# Side-chain recognition between a minibinder and an archaeal 4VR domain

The target was the 4-vinyl reductase 4VR domain-containing protein of a Candidatus Jordarchaeia archaeon.

Target sequence: MSMIDANLAVLFLKQSFEDVGKVFGPSYIKLLVDYAKQFEAEKLGELPPAEIQTLDDVVNYILKNLDRYPRGYCALVFGNAKADSKIEGATGAAWKRSGLNALKQLMQASGLLGETLELKEALEKSQEFAKSINMAAQLQFIKESEDTVSVVVEKCPFTDSCEAFDREGISRVAGRRECANLICYTAAAQLVTGKQCDYSLVRNEGKCVGKIFLV

Starting minibinder, 64 residues: MKTAFEILQEKAQKLIEKKKNTTSKEEKKKLNKQIIKVLLAMIFYLAWAFGGKVTVSDFNDALS

A model of the two together, with the target as the first chain:
């Protein structure tokens, strides 16, 4: 089984969502917390105490209960995605655009776009980074050609949140399953190859099989 | 107060400037590895901070 350190994954998401709160404001964080509490309650079979109201509160509650639900980080992933589906705002769009523009400018200034790696090597470096921050599923990359790498995920540690996304129809493009990990790896592949990339994915009973390919 | 993304952005800027002032091929290779790691951190931050709403199309548009 591909394992991540659940404590470190929860703490990474806490730090990320503290920043999301700075961008979207306290109303967004309240929704995130409420939805994370609902998800955790489903997994534990009991309601969290009423005094759990802040991001810090729900994070500490999840950490305290990792022995009962070792994938407690999924509650935060779900809470954020559902909160996002309920709030429309120019601030979020502007922040996304600003962040992507900053990334583009840095990539251009870095000189790396003209020094390409093979697609598989780029994906392996991305997985090394994901492991270093405890957000990796254990992926197998199988080179099919210079332009295509197959991806297999036997036991994804984020399956519980993905199943909840499917049940609630959260953040899905018609006819296409969105995967934060494959989005990250595909974007990373664009960075180091200097070429447009895309992916496909089929998920069946916790097993994901897909491809990442040059366009 | 700076977000983690802004901190990573500043770190990348400093490493890129250091690379521009370096003539050693070996040192440039080491700096490239560090720059790639920081850029990967920024990519992962954008994808995870926005849940599933940041798509491959968003990155394609930014990188094209």
């Amino acid at each position: 089984m591909s394992m991540i350190d659940a404590n470190l994954a929860v703490l990474f998401l806490k730090q990320s969502f503290e920043d999301v709160g700075k961008v979207f404001g306290p109303s967004y964080i309240k929704l995130l917390v409420d939805y994370a509490k609902q998800f955790e309650a489903e997994k534990l079979g009991e309601l969290p105490p009423a005094e759990i109201q802040t991001l810090d509160d729900v994070v500490n509650y999840i950490l305290k209960n990792l022995d009962r639900y070792p994938r407690g980080y999924c509650a935060l992933v779900f809470g954020n995605a559902k909160a996002d589906s309920k709030i429309e705002g120019a601030t979020g769009a502007a922040w996304k655009r600003s962040g992507l523009n900053a990334l583009k400018q840095l990539m251009q200034a870095s000189g790396l776009l003209g020094e390409t790696l093979e697609l598989k090597e780029a994906l392996e470096k991305s997985q090394e980074f994901a492991k270093s921050i405890n957000m990796a599923a254990q992926l197998q990359f199988i080179k099919e050609s210079e332009d295509t790498v197959s991806v297999v995920v036997e036991k994804c540690p984020f399956t519980d949140s993905c199943e909840a996304f499917d049940r609630e129809g959260i953040s899905r493009v018609a006819g296409r399953r969105e995967c934060a990990n494959l989005i990250c790896y595909t974007a990373a592949a664009q960075l180091v190859t200097g070429k447009q990339c895309d992916y496909s994915l089929v998920r069946n009973e916790g097993k994901c099989v897909g491809k990442i390919f040059l366009v | 107060m700076k977000t983690a993304f802004e901190i990573l952005q500043e770190k990348a800027q400093k490493l890129i400037e250091k690379k521009k002032n370096t003539t050693s091929k070996e040192e440039k290779k080491k700096l490239n590895k560090q720059i790639i790691k920081v850029l990967l951190a920024m990519i992962f931050y954008l994808a995870w901070a926005f849940g599933g709403k940041v798509t491959v199309s968003d990155f394609n548009d930014a990188l094209s």

The site was largely helical, with hydrophobic target residues such as L103, L106 and F129 alongside charged ones such as D19, D84 and K96. The binder met it with three helices and adjoining loops. All structures and outcomes described here were computed, not measured. Each variant was built on the best design so far, called the working design, and compared with it.

## 1. D58->R/L63->M

In the binder's third helix, D58 formed a salt bridge with target K96 and touched L100, while L63 lay against target M107 and Q190. The binder with D58->R/L63->M was predicted to be weaker than the working design. R58 only grazed target L100, and M63 found no stable partner. Placing a positive charge near a lysine was a plausible cost, although either substitution could have contributed.

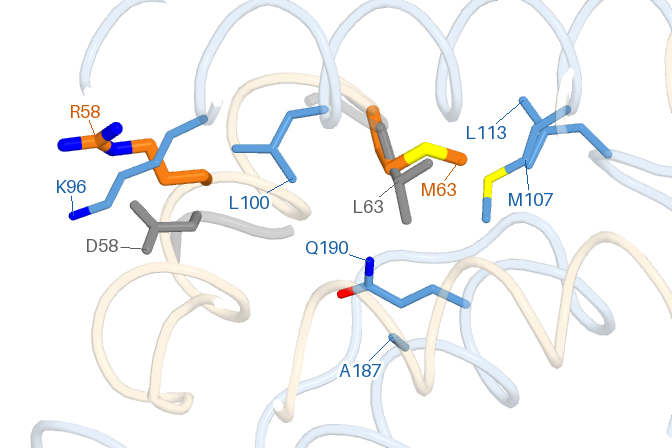
D58->R/L63->M near target K96, L100, M107 and Q190, with old side chains gray, new ones orange and target residues blue. Here and below, any dashes link polar atoms that lie close in one sampled model; the discussion ignores those that don't recur across predictions.

## 2. F44->W/T55->F

Binder F44, in the second helix, sat among target F129, A130, I133, C184 and Y185; T55, in the following loop, brushed target E178 and I183. Variant F44->W/T55->F was predicted to preserve affinity and was not adopted. W44 kept those neighbors and added target S126, while F55 reached target R172, V173 and E178. The pocket apparently accepted a larger ring, but the added contacts brought no net benefit.

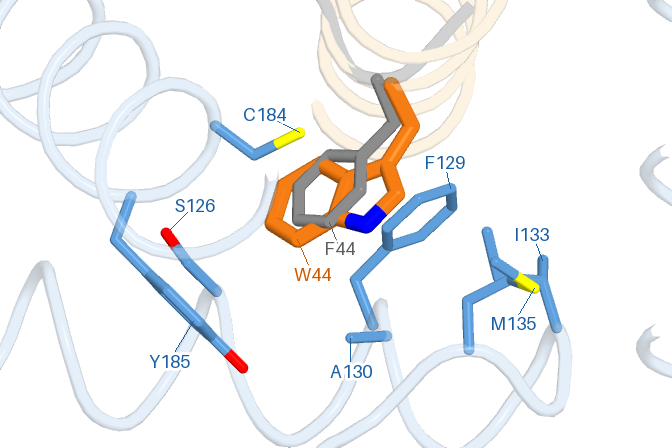
F44->W among target S126, F129, I133 and Y185.

## 3. K19->H/I43->Y

Binder K19, in the first helix, hydrogen-bonded to the backbone of target S110, and I43, in the second, rested on target L103, C184 and A187. Introduced into the working design, K19->H/I43->Y produced a predicted loss in binding. The complex could not be modelled reliably, so no new contacts could be assigned. Tyrosine may have crowded a space suited to isoleucine, or histidine may have fallen short of the lysine's partner.

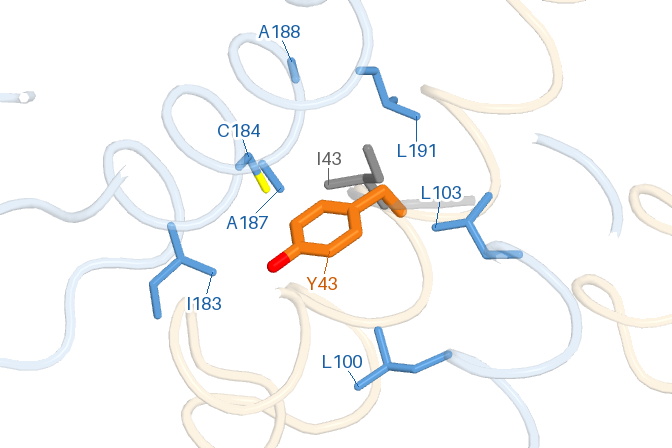
I43->Y beside target L103, C184 and A187.

## 4. I35->G/V56->Y

Binder I35, in the second helix, touched target L112, and the loop residue V56 contacted target I183, T186, D198 and Y199. With I35->G/V56->Y in place, predicted binding fell. G35 scarcely reached target L112. Y56 hydrogen-bonded to target Q190 and the C197 backbone, while binder N60 lost its own bond to that backbone. The tyrosine may simply have displaced an existing interaction, and glycine may have weakened the helix.

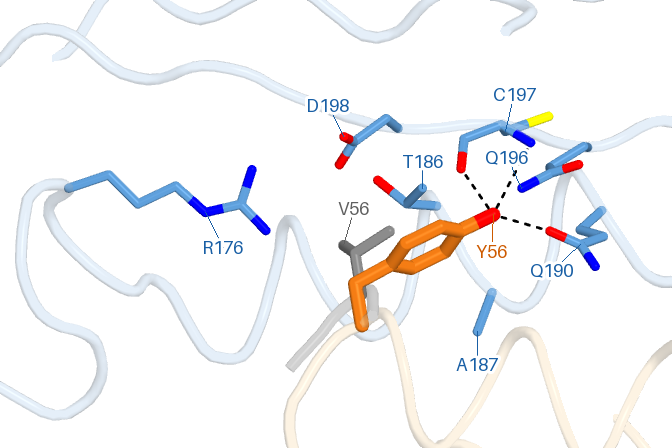
V56->Y near target T186, Q190, C197 and D198.

## 5. D58->M

This substitution replaced only binder D58, the salt-bridge partner of target K96. The computation for D58->M gave weaker binding. M58 lay against target R97 and L100, but the bridge was gone. As in variant 1, binder V54 left target K96 and binder F59 left target I183. The shared pattern suggested that the aspartate anchored this stretch of the binder in a way that neither replacement could.

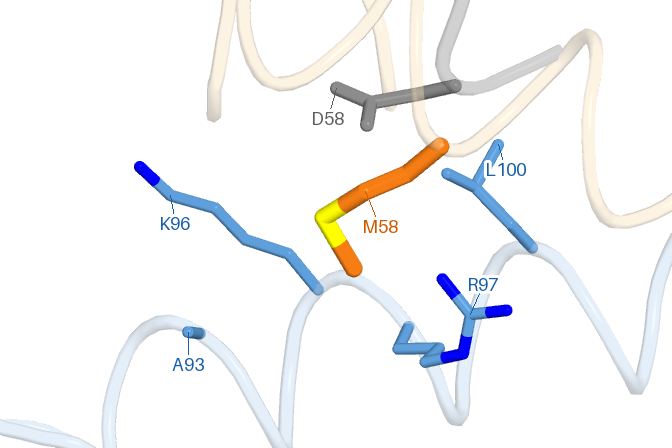
D58->M beside target K96, R97 and L100.

## 6. L39->W

Binder L39, in the second helix, lay between target L106 and L191. The binder with L39->W was modelled as weaker than the working design. W39 kept both partners and added target M107, S110 and L112, but binder A49 lost its backbone hydrogen bond to target N80. The bulky ring may have shifted the helix, although the contacts alone did not explain the loss.

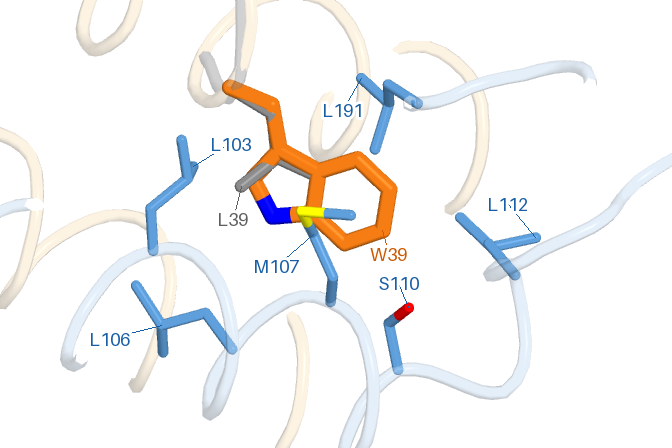
L39->W among target L106, M107, L112 and L191.

## 7. A62->Y

Binder A62, in the third helix, touched target L100. Variant A62->Y was computed to be affinity-preserving and was set aside. Y62 leaned on target K104 and made a backbone hydrogen bond to target Q108, while binder L63 exchanged target M107 for Q196. The end of the helix seemed able to trade one set of contacts for another.

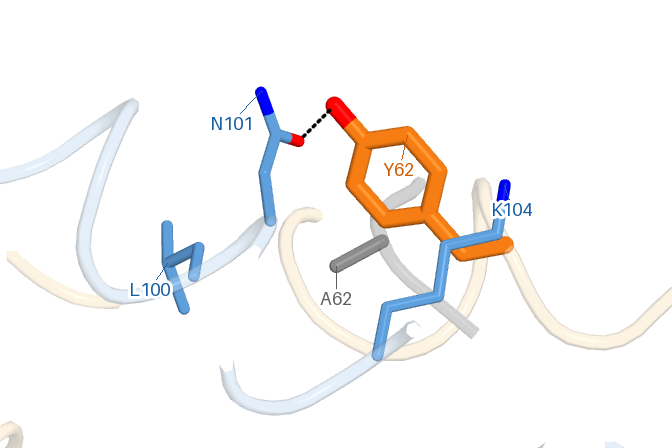
A62->Y near target L100, N101 and K104.

## 8. V56->S

Binder V56 still rested on target I183, T186, D198 and Y199. Introduced alone, V56->S produced no net change in predicted binding, and valine was retained. S56 hydrogen-bonded to target D198 and stayed against Y199, and the backbone of binder G51 gained a bond to target R172. These polar interactions may have offset the reduced hydrophobic packing.

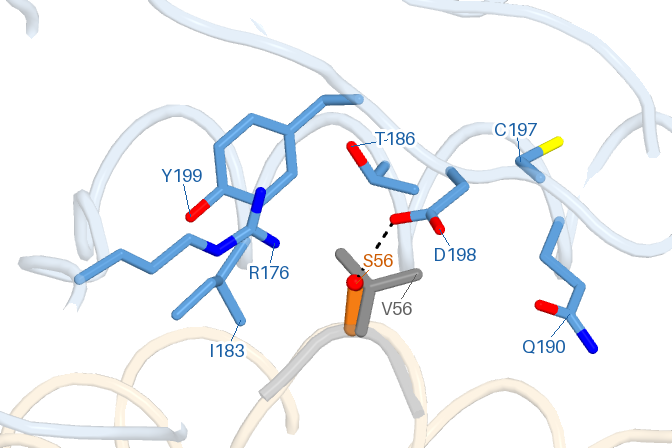
V56->S near target T186, D198 and Y199.

## 9. A4->L/I36->R

Binder A4, at the start of the first helix, made a backbone hydrogen bond to target D19, and I36, in the second, touched target L112. With A4->L/I36->R in place, predicted binding rose sharply, and this variant became the working design. L4 kept the backbone bond, R36 formed a salt bridge with target E115, and binder L46 gained contact with target L103. Arginine's reach to an acidic loop residue offered a likely explanation, but its effect was not separated from the leucine's.

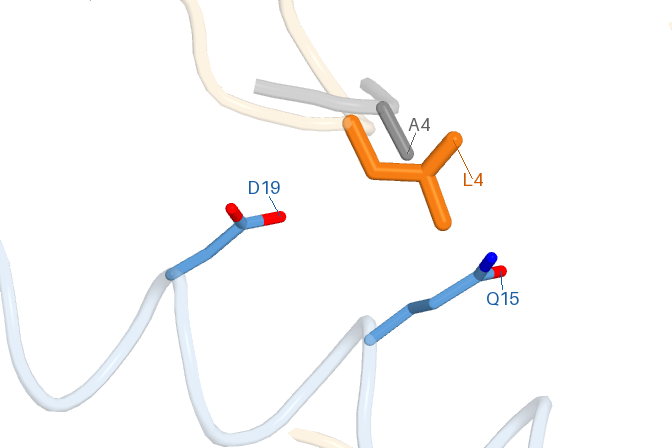
A4->L beside target Q15 and D19.

## 10. F5->L/V54->Q

Binder F5, in the first helix, covered target G99 and A102, and the loop residue V54 lay against target K96. For F5->L/V54->Q, the computation indicated weaker binding. L5 contacted target W95 instead, and Q54 had little contact with target K96. Glycine and alanine leave a shallow helix surface that a flat ring can cover well, so losing the ring may have mattered, as may losing the valine's packing.

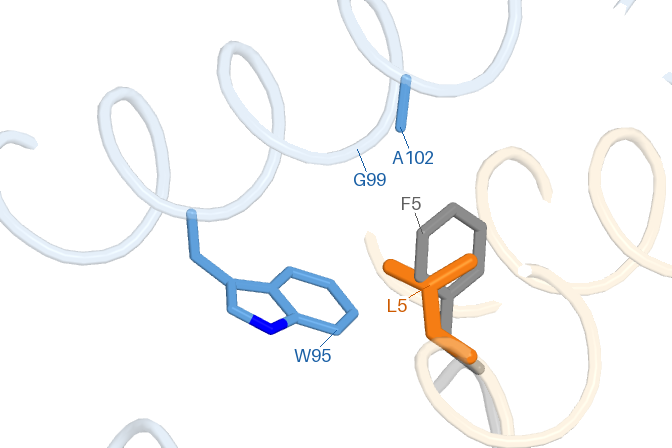
F5->L near target W95, G99 and A102.

## 11. L40->I/A49->V

In the binder's second helix, L40 contacted target F129, A188 and L191, while A49 only skimmed target S16, F17, V20 and N80. The binder with L40->I/A49->V was predicted to be stronger, and both substitutions were carried forward. I40 lay against target S126, F129 and A188, and V49 settled onto target S16, V20 and W95. Valine's two extra methyl groups probably filled spare room, though the reshaping at position 40 could also have helped.

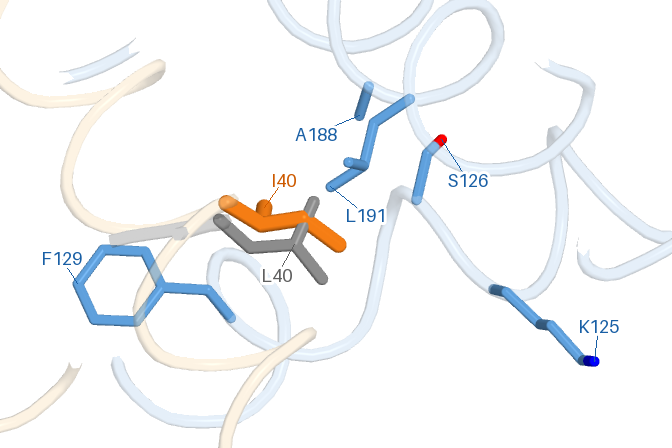
L40->I among target S126, F129, A188 and L191.

## 12. L4->N/A41->L

Binder L4 now touched target F12 and Q15 and retained its backbone bond to D19; A41, in the second helix, touched target F129. Variant L4->N/A41->L was predicted to leave affinity intact and was not kept. N4 added hydrogen bonds to target E18, D19 and the Q15 backbone. L41 moved to target I133, and binder F44 lost target F129. Polar gains may have balanced packing losses, or merely replaced bonds to water.

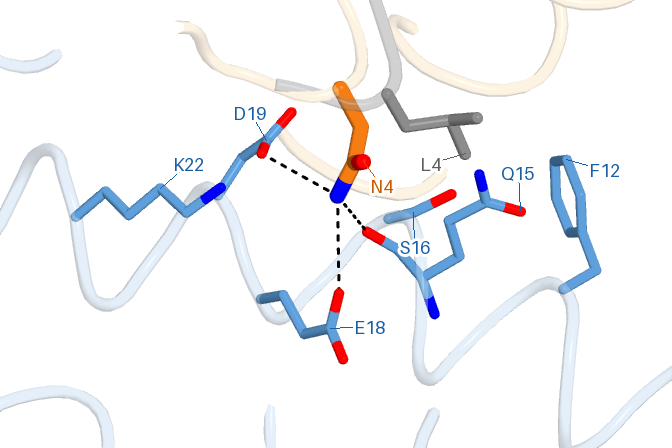
L4->N near target Q15, E18 and D19.

## 13. F44->M/V54->R

Binder F44 sat against target F12, F129, A130 and C184, and V54 against target K96 and L100. Introduced together, F44->M/V54->R produced a loss in modelled binding. M44 reached target I133 and M135 but not F129, and R54 left both of the valine's partners, just brushing target E178. Given the tolerated tryptophan in variant 2, position 44 may have preferred a ring. However, this was also the second weakened variant to place a long polar residue at 54.

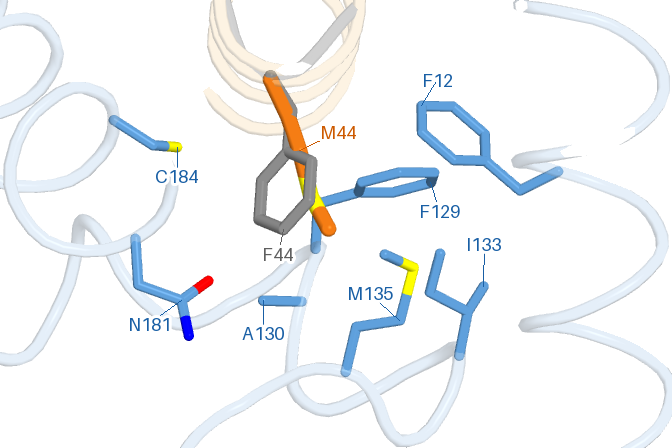
F44->M among target F12, F129, I133 and M135.

## 14. N60->Q

Binder N60, in the third helix, touched target Q196 and hydrogen-bonded to Q190 and the C197 backbone. With N60->Q in place, computed binding rose, and the substitution joined the working design. Q60 kept all three partners, now bonding to target Q190 through its own backbone. Farther away, binder R36 gained a hydrogen bond to the target L113 backbone and no longer sat close to the like charge of target K125. The longer amide may have let the binder seat better, since the local contacts changed little.

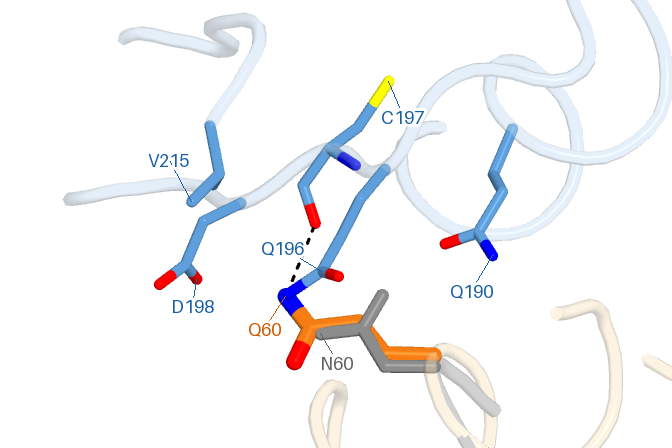
N60->Q beside target Q190, Q196 and C197.

## 15. Y45->R/F50->Q

In the binder's second helix, Y45 lay on target S16 and D19 and hydrogen-bonded to the latter, while F50 rested on target W95 and K96. The computation for Y45->R/F50->Q gave much weaker binding. R45 formed a salt bridge with target D19, Q50 retained only target W95, and binder R36 lost its bond to the target L113 backbone. The new charge pair apparently could not compensate for two missing rings, whose individual contributions remained unresolved.

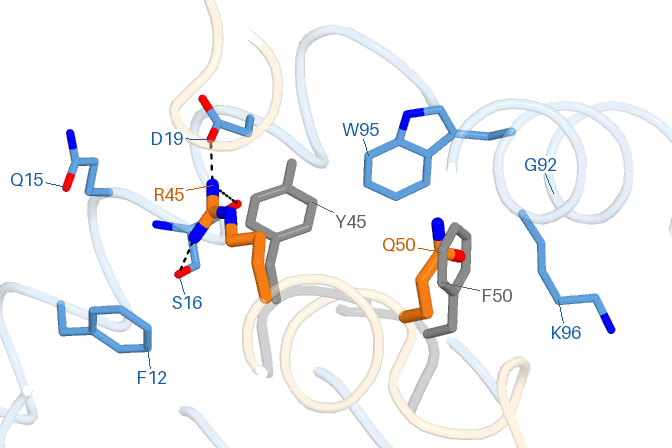
Y45->R/F50->Q near target S16, D19, W95 and K96.

## 16. W48->V

Binder W48, in the second helix, reached target V77, M135, F158 and A180. The binder with W48->V was predicted to be comparable to the working design, which kept its tryptophan. V48 gave up those partners and touched target F12 and L13 instead. This alternative hydrophobic packing may have compensated, but the contacts did not readily explain why so large a side chain was dispensable.

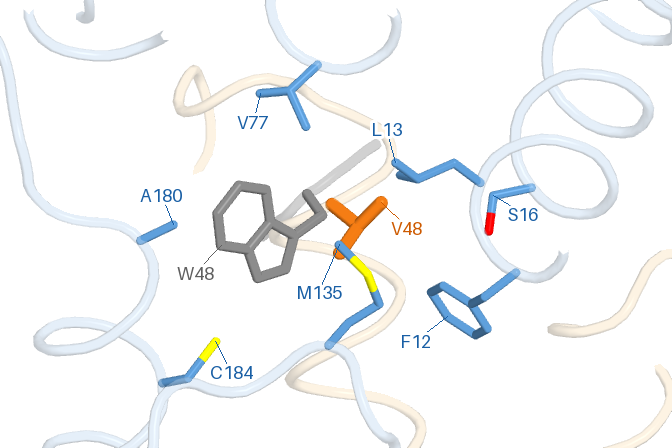
W48->V among target F12, L13, V77 and M135.

## The resulting design and what the target favors

The best design came from variant 14 and carried A4->L/I36->R/L40->I/A49->V/N60->Q. It was predicted to bind far better than the starting binder, with a confidently modelled interface.

Final sequence: MKTLFEILQEKAQKLIEKKKNTTSKEEKKKLNKQIRKVLIAMIFYLAWVFGGKVTVSDFQDALS

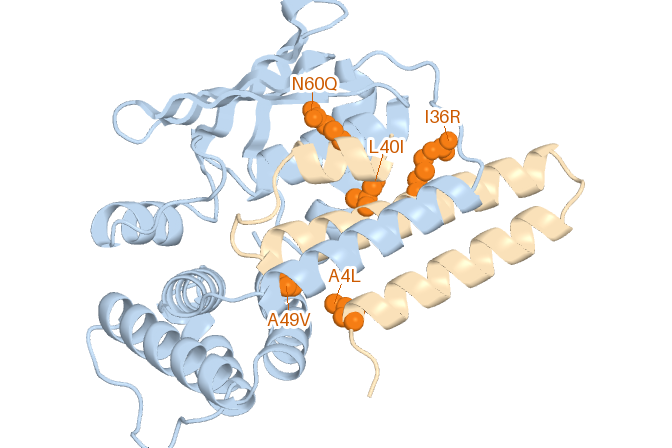
The final complex, with the target pale blue, the binder pale orange and side chains that differ from the start as orange spheres.

The predictions favored a hydrophobic second helix with closely fitted side chains: leucine at binder position 39, isoleucine at 40 and 43, and valine at 49. They also favored keeping rings at binder positions 5, 44, 45 and 50, and valine at 54. Apart from position 39, these preferences rested on paired substitutions.

Around this core, the predictions favored aspartate at binder position 58 for target K96 and glutamine at 60 for target Q190 and C197, each supported by a single substitution. Arginine at 36, facing target E115, belonged to the pair with the largest predicted gain. Binder positions 4, 41, 48, 55, 56 and 62 each accepted an alternative without net benefit.

The changes to avoid, on these predictions, were removing the acid at binder position 58, placing tryptophan at 39 and replacing both rings at 45 and 50. Tyrosine at 43, glycine at 35 and long polar residues at 54 were also suspect. Shape and charge suited to each part of the site appeared to matter more than simply adding contacts.